Fitting a helical minibinder to a proline-rich surface

Proline is an awkward residue to bind. Within a chain it has no backbone hydrogen to donate, and its ring offers only a small patch of hydrocarbon. This site on the methylated-DNA--[protein]-cysteine S-methyltransferase of a Deltaproteobacteria bacterium presents several prolines in loops, with charged residues around the edges. A binder has to cover the rings while accommodating the charges.

The target sequence is: MGFLKKIETAVIPSPLGNIFIEAREGKLSRLRIDVEMEPIAPPKGVLEKAAGELNLYFARRLSRFSVPTTIPEAASEFQIKVWEAMRAIPYGETRTYGELAKMLETSPRAVGGACRRNPIPILTPCHRVVGKNGLGGFSGQWETGVALYQKEELLKLEAATGFVA

The starting design, a 63-residue minibinder with two helices, is: MEEKMVKARREAYRRAIIAAHEVMIEVLNAMKGRLGEEEYSEFYRAMARASRRFKKELKEEAQ

The two are predicted to dock like this:
């Protein structure tokens, strides 16, 4: 039993509101956009790297994150596969829920469920997964990892094409 | 006609918010190491307050 279970947290400003970030064992583990929490002090360690890259991303000066991330222990193998497929979607591009479902040999509903449970939005780009008829879910239901307005702003920031707002 | 003006205004706000964020980051980076820890933290919190204001206005212009 080690004593290396170190959890760090910070709140940083962004154009989309304050962002909560968490690192476990020196790797970014959680991100939440537009939290009510206020920043107390600038982040340190790996969270400083995460904050720096997020700042560059919002300034449209970064298209690929390099900060180390980790996966929740409770994550299913299926969730991990979906999140990995999302991370493979290039900056400024989108894929449909159906396209990911076809690639992963599953249903669009199952992909949507995993998208909704994305622990690290932006870096795991759930905003780049869109419906055929709009930003949200299959069959007209909204199954996103971020709020709809956040998704639209992130896609517009990236100058992404192929989505219907 | 009116829709075109609304979309143009929203886009201008978006560009202004992104530009303001970039300026704040440049200032934050320039201040790193020049302020005491508490002063730097206070500056950081002030940036957060400004960012929230711009985000609120962008959200309101969207609807």
């Amino acid at each position: 039993m080690g004593f290396l279970k170190k959890i760090e947290t910070a709140v940083i400003p962004s154009p989309l509101g304050n962002i909560f970030i968490e690192a476990r064992e020196g790797k970014l583990s959680r991100l939440r956009i537009d939290v009510e929490m206020e920043p107390i002090a600038p982040p340190k360690g790996v969270l400083e790297k995460a904050a720096g890259e997020l700042n560059l991303y919002f300034a449209r000066r970064l298209s690929r994150f390099s900060v180390p991330t980790t996966i929740p222990e409770a994550a299913s193998e299926f969730q991990i596969k979906v999140w990995e497929a999302m991370r493979a979607i290039p900056y400024g591009e989108t894929r449909t829920y159906g396209e990911l479902a076809k690639m992963l040999e599953t249903s669009p509903r199952a992909v949507g469920g995993a998208c909704r449970r994305n622990p690290i939005p932006i870096l795991t780009p759930c905003h780049r997964v869109v419906g055929k008829n709009g930003l949200g879910g299959f069959s007209g239901q909204w199954e996103t990892g971020v709020a709809l307005y956040q998704k639209e702003e992130l896609l517009k920031l990236e100058a992404a094409t192929g989505f219907v707002a | 006609m009116e829709e075109k003006m609304v979309k143009a205004r929203r886009e201008a706000y978006r560009r202004a918010i992104i530009a303001a964020h970039e300026v704040m980051i440049e200032v934050l980076n320039a201040m790193k190491g020049r302020l005491g820890e508490e002063e730097y933290s206070e500056f950081y919190r002030a940036m957060a307050r400004a960012s929230r204001r711009f985000k609120k206005e962008l959200k309101e212009e969207a609807q």

Every structure and outcome here comes from computation, and none has been tested at the bench. Each candidate is built on the best design so far and compared with it. Mutations are always in the binder.

The first candidate carries Tyr44→Trp. On the binder's second helix, Tyr44 lies against the target's Pro13, Pro39, Ala41, Pro42 and Pro43. The candidate is predicted to bind more weakly. It has no reliable docked position, so we can only guess that the larger ring is hard to fit in this design.

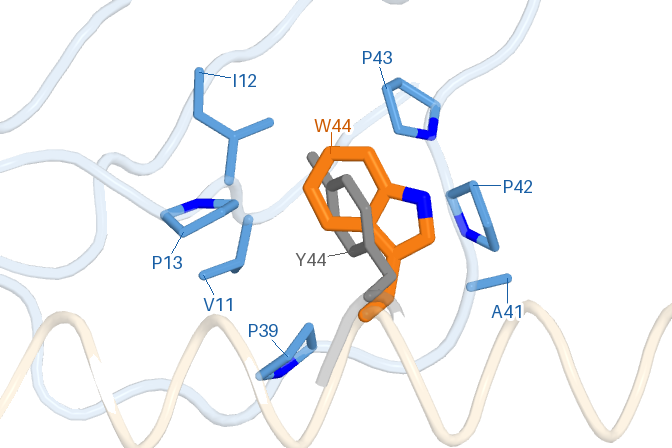
Tyr44→Trp beside the target's Pro13, Pro39, Pro42 and Pro43, with the old side chain in gray, the new one in orange and target residues in blue. Dashes in these pictures mark polar contacts in a single prediction; the description keeps to bonds found in a majority of the models.

Next come Ser41→Ala, Tyr44→Gly and Arg45→Ile. Ser41 touches the target's Ala41, Tyr44 covers the prolines, and Arg45 rests on the target's Pro39 while hydrogen bonding to the backbone of Ile40. The calculation disfavors the set and cannot place it with confidence. Glycine removes the ring and tends to loosen a helix, though the other mutations may contribute.

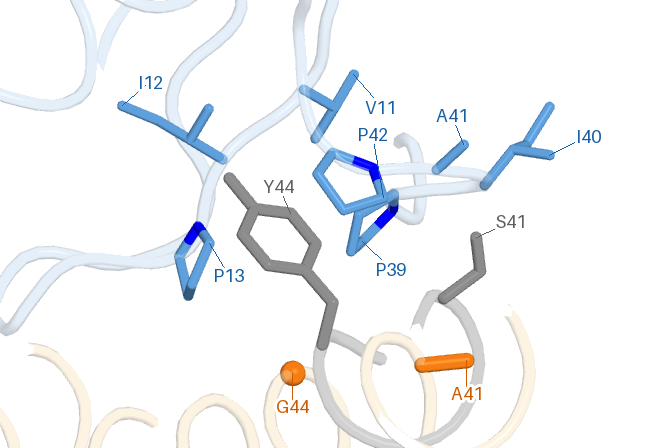
Tyr44→Gly and Ser41→Ala overlaid on the earlier pose, near the target's Pro13, Pro39, Ala41 and Pro42.

Another candidate combines Arg14→Gln, Ile18→Asp and Tyr44→Ile. On the first helix, Arg14 forms a salt bridge with the target's Glu153 and leans on Lys156, while Ile18 touches the target's Arg60. The result is a large predicted loss, with no trustworthy pose. Giving up a charge pair, a hydrophobic side chain and the proline-covering ring at once may be too much.

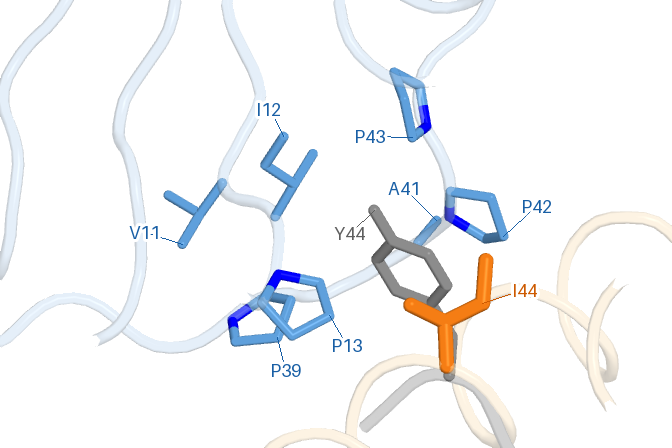
Tyr44→Ile overlaid on the earlier pose, among the target's Pro13, Pro39, Pro42 and Pro43.

Tyr40→Lys, Arg52→Glu and Leu58→Gln alter residues that meet the target's Pro42, Glu38 and Glu153, respectively. This candidate is predicted to bind worse, and its placement is uncertain. Glutamate would turn the salt bridge with Glu38 into a repulsion, which is one possible cause.

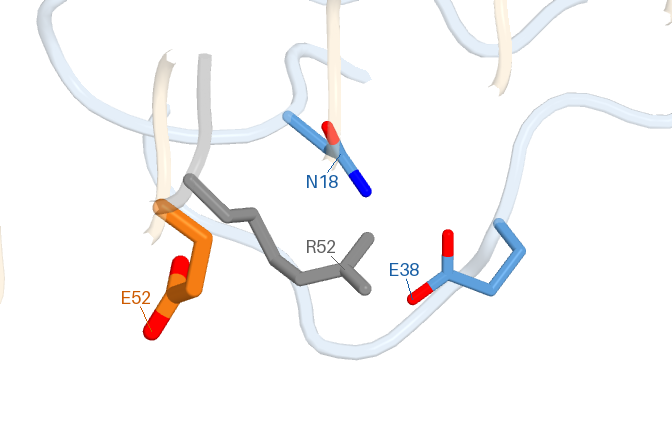
Arg52→Glu near the target's Asn18 and Glu38.

Tyr40→Asn changes only the ring resting on the target's Pro42. It is disfavored by the calculation, again without a dependable pose. Aromatic faces stack well against proline, and neither asparagine nor the lysine tried before supplies one.

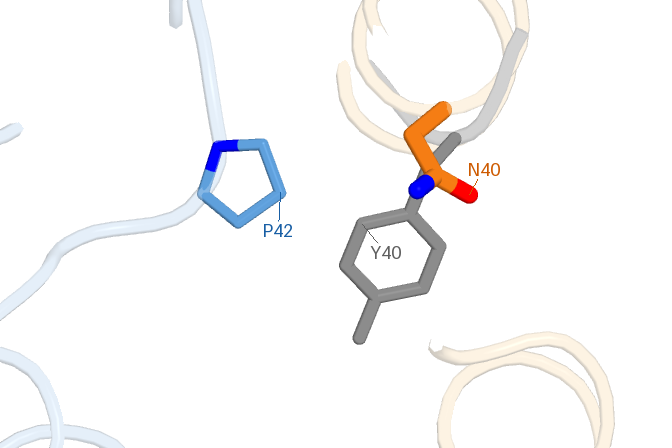
Tyr40→Asn beside the target's Pro42.

Lys32→Ile replaces the binder's salt-bridge partner for the target's Glu48. Predicted binding is far weaker, and no convincing complex emerges. Since this is the only mutation, the lysine evidently matters, perhaps because its charge fixes the end of the first helix against the target.

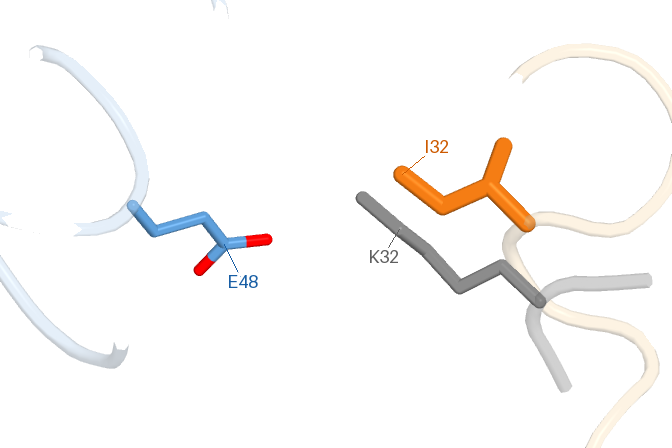
Lys32→Ile opposite the target's Glu48.

The next set is Ile18→Gly, His21→Glu and Tyr44→Leu. Ile18 contacts the target's Arg60, His21 lies on its Pro15 and Phe58, and Tyr44 spans the proline cluster. The calculation strongly disfavors the combination and leaves its position unresolved. Both helices presumably lose packing, but the cost cannot be divided among the mutations.

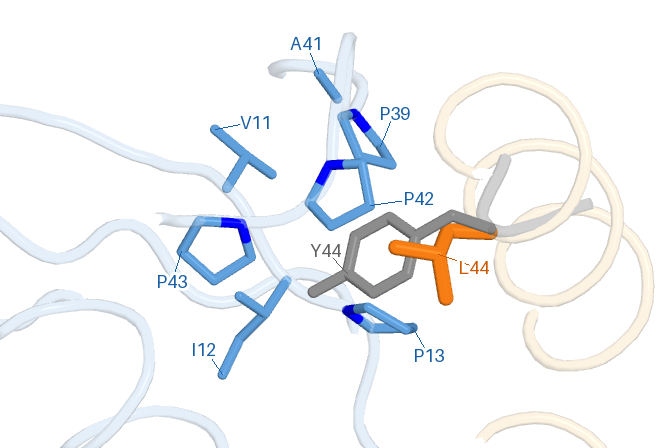
Tyr44→Leu overlaid on the earlier pose, facing the target's Pro13, Pro39, Pro42 and Pro43.

Tyr13→Arg, Arg14→Lys and His21→Asp follow. Tyr13 has no lasting target contact, Arg14 pairs with the target's Glu153, and His21 covers its Pro15 and Phe58. The outcome is a predicted loss with no settled pose. Aspartate seems a poor match for those nonpolar rings, although it is not tested alone.

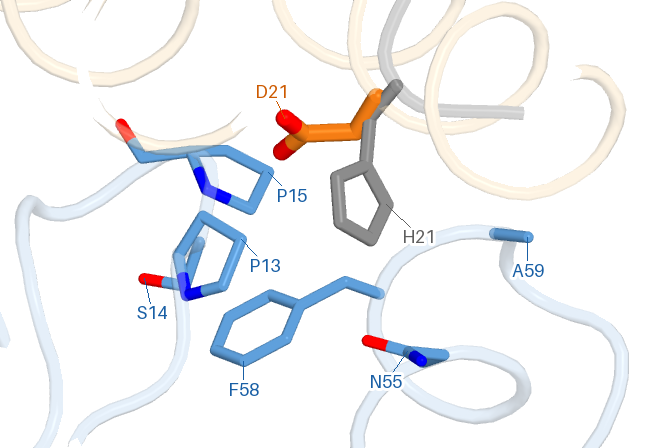
His21→Asp overlaid on the earlier pose, near the target's Pro15, Asn55 and Phe58.

Ser41→Thr adds a methyl group to the side chain touching the target's Ala41. This candidate is predicted to bind far more tightly and becomes the best design so far. Thr41 reaches the target's Pro42 as well as Ala41. Elsewhere, Ile18 meets the target's Pro15, His21 hydrogen bonds to its Asn55, and Lys55 bonds to the backbone of its Ser14, while some contacts lapse, including Tyr44 with the target's Pro13. The methyl may fill a small gap and help the whole binder settle.

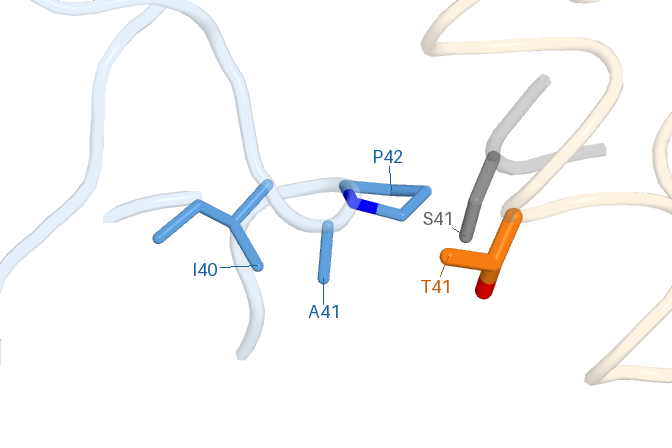
Ser41→Thr beside the target's Ile40, Ala41 and Pro42.

With Thr41 in place, a candidate adds Ile18→Phe, Arg45→Val and Arg52→Leu. Ile18 now sits on the target's Pro15, and Arg45 touches its Ile40 and bonds to that backbone. Arg52 has a polar network with the target's Asn18, Val35 backbone, Glu36 and Glu38. The set brings a predicted gain, and all three mutations are carried forward. Phe18 fits against the target's Pro15, Phe58 and Leu157, and Val45 stays on Ile40. Leu52 only grazes Asn18, but the binder's Arg49 picks up the salt bridge to Glu38. Wider nonpolar packing is a plausible explanation, though the phenylalanine's share is unknown.

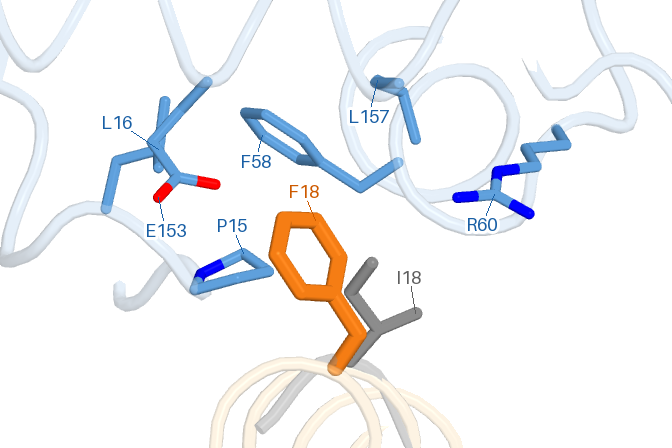
Ile18→Phe near the target's Pro15, Phe58 and Leu157.

Arg14→Val, His21→Ile and Ile25→Ser all fall on the first helix. Arg14 pairs with the target's Glu153, His21 lines its Pro13, Ser14 and Pro15 and bonds to Asn55, and Ile25 also touches Asn55. The candidate is predicted to bind much worse. Val14 touches Glu153 without pairing with its charge, and Ile21 loses Pro13 and the hydrogen bond. Ser25 makes its own bond to Asn55, apparently too little compensation.

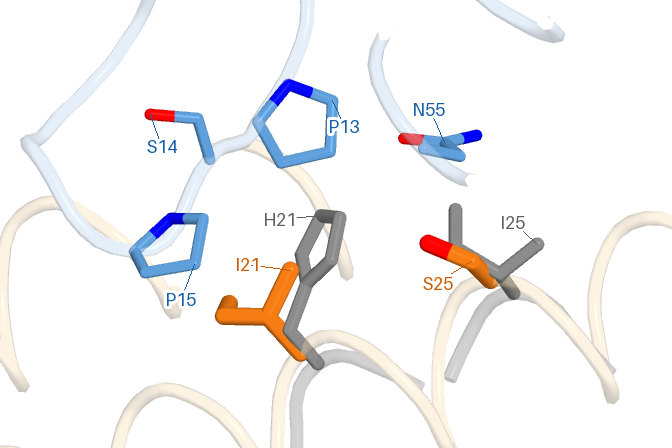
His21→Ile and Ile25→Ser near the target's Pro13, Ser14, Pro15 and Asn55.

Arg14→His, Ile25→Gln and Tyr44→Leu revisit the contacts with the target's Glu153, its Asn55 and its Ala41, Pro42 and Pro43, respectively. A large predicted loss follows. His14 and Gln25 both form hydrogen bonds, but the binder shifts, Leu44 moves to the target's Pro13 and Pro39, and Thr41 comes off Pro42. The new bonds probably cannot replace the salt bridge and the displaced packing.

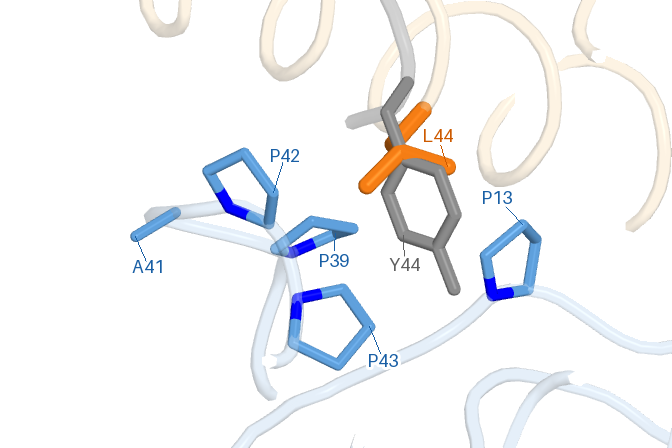
Tyr44→Leu, with the old binder overlaid on the new pose, near the target's Pro13, Pro39, Pro42 and Pro43.

Val45→Arg restores the original residue where valine touches the target's Ile40. The reversal is predicted to bind more weakly. Arginine still contacts Ile40 but does not regain its backbone hydrogen bond. Contacts explain little here, though a compact nonpolar group may suit isoleucine better than a long, charged one.

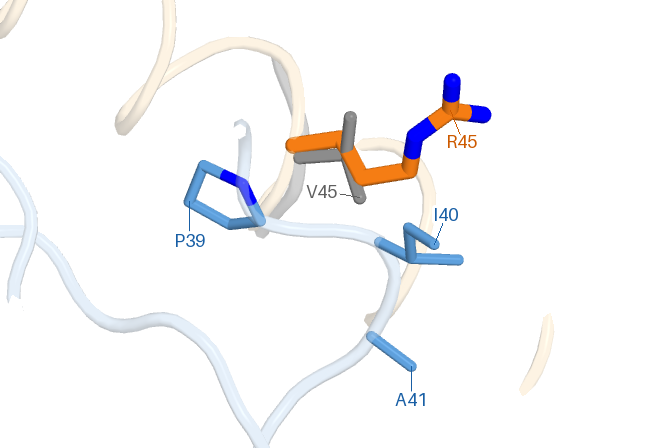
Val45→Arg beside the target's Pro39, Ile40 and Ala41.

Ala30→Glu and Arg34→Lys, at positions with no persistent target contact, accompany Tyr44→Trp, where tyrosine covers the target's Ala41, Pro42 and Pro43. Predicted binding is about the same, so the best design so far stands. Trp44 keeps those contacts and adds the target's Ile12, Pro13 and Pro39, while the other new residues stay clear. Tryptophan was disfavored in the starting design, so its effect seems to depend on the surrounding sequence.

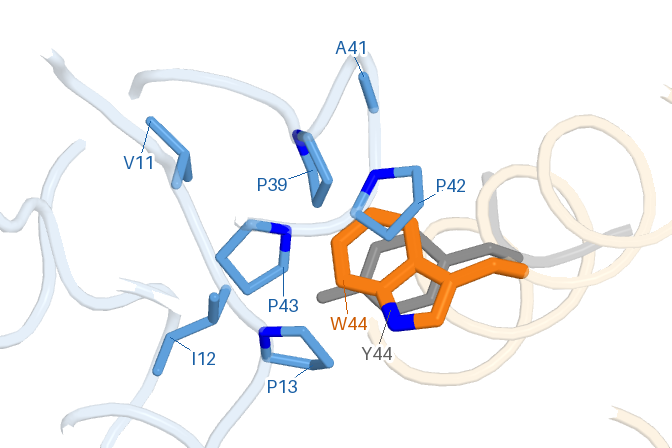
Tyr44→Trp among the target's Ile12, Pro13, Pro39, Pro42 and Pro43.

Glu2→Ser changes a residue near the binder's N-terminus that has no regular contact with the target. The calculation is essentially indifferent, and the mutation is not kept. Serine makes no lasting contact either. The salt bridge from Glu22 to the target's Arg61 disappears, suggesting that it contributes little.

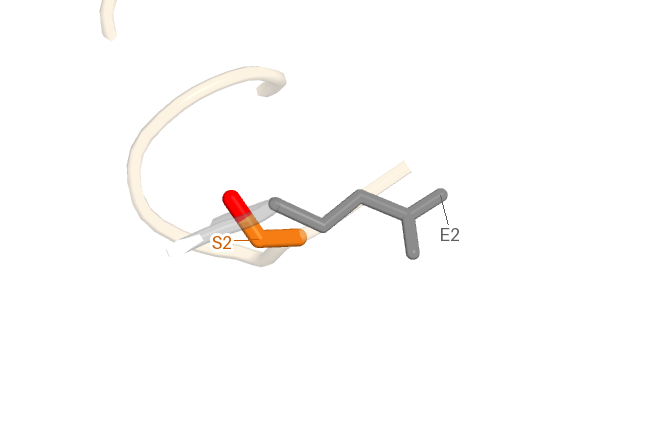
Glu2→Ser, with no target residue close enough to draw.

Arg14→Lys, Glu37→Lys and Tyr44→Ser affect the salt bridges to the target's Glu153 and Lys44 and the ring over its prolines. This candidate is strongly disfavored and has no credible docked arrangement. Lys37 would face a like charge, and serine would leave the prolines uncovered. Either could be responsible.

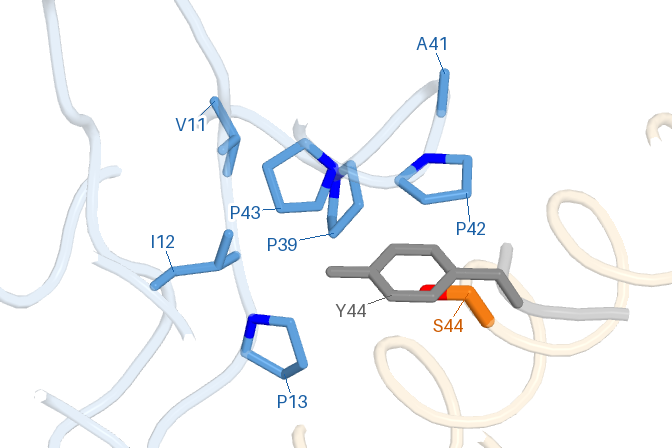
Tyr44→Ser overlaid on the earlier pose, near the target's Ala41, Pro42 and Pro43.

Ala30→Glu now appears alone, at a position that does not steadily touch the target. Predicted binding is effectively unchanged, and alanine stays. Glutamate finds no partner, and Glu22 again lets go of the target's Arg61 at no apparent cost.

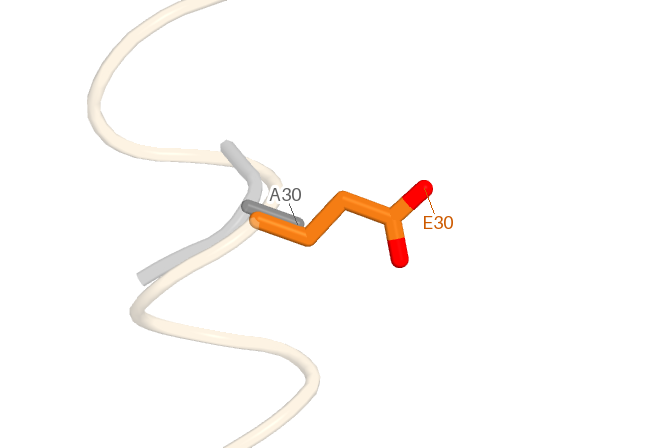
Ala30→Glu, with no target residue near enough to show.

His21→Phe, Arg49→Pro and Lys55→Phe replace the residues that bond to the target's Asn55, Glu38 and Ser14 backbone, respectively. The candidate is predicted to bind far more weakly. Phe21 contacts the target's Ser14, Pro15, Asn55 and Phe58, and Phe55 touches Ser14, but neither side chain can make the former hydrogen bond. Pro49 hardly reaches Glu38 and may also disrupt the second helix.

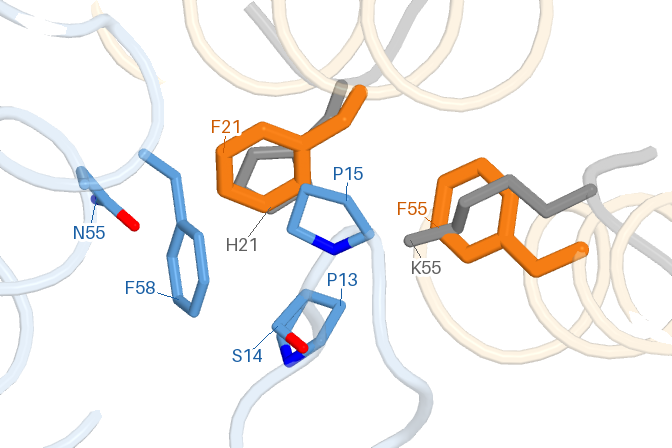
His21→Phe and Lys55→Phe near the target's Ser14, Pro15, Asn55 and Phe58.

Phe18→Leu, Met24→Gly and Thr41→Ile change residues lying on the target's Pro15, Phe58 and Leu157, on its Pro13, and on its Ala41 and Pro42, respectively. The calculation gives a predicted loss. The binder moves, with Leu18 losing Phe58, Gly24 leaving Pro13, and Ile41 keeping only Pro42. Thinner packing in several places is the likely reason.

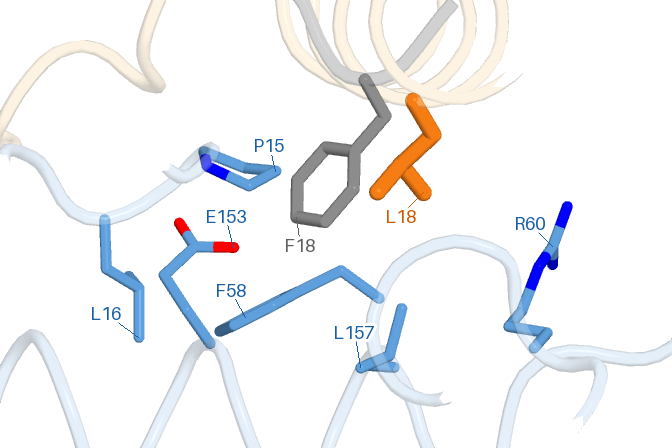
Phe18→Leu near the target's Pro15, Phe58 and Leu157.

The best design overall carries Ile18→Phe, Ser41→Thr, Arg45→Val and Arg52→Leu. It has a confidently modelled interface and is predicted to bind far better than the starting design.

Its sequence is: MEEKMVKARREAYRRAIFAAHEVMIEVLNAMKGRLGEEEYTEFYVAMARASLRFKKELKEEAQ

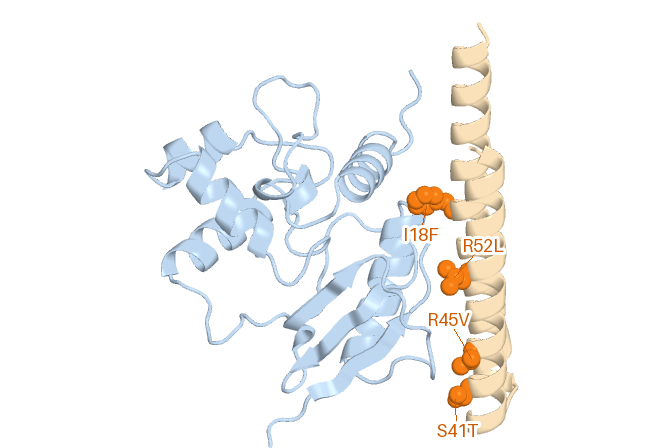
The final complex, with the target in pale blue, the binder in pale orange and the side chains changed from the start as orange spheres.

For this target, the predictions favor close packing on the prolines from both helices. On the second, they favor threonine over serine at 41, a ring such as tyrosine at 40, and valine over arginine at 45. Position 44 does best with tyrosine, with tryptophan tolerated in the improved design. On the first helix, the favored arrangement has phenylalanine at 18 against the target's Pro15, Phe58 and Leu157, and histidine at 21 to combine packing with a hydrogen bond to its Asn55, though neither position was varied alone.

Around the edge, the calculations favor keeping Lys32 opposite the target's Glu48 and, on evidence from combined mutations, Arg14 opposite its Glu153. Positions 2 and 30 appear tolerant. The predictions argue against removing the rings that cover the prolines and, more tentatively, against acids at 18 or 21, reversed charges at the salt bridges, and glycine or proline within the helices.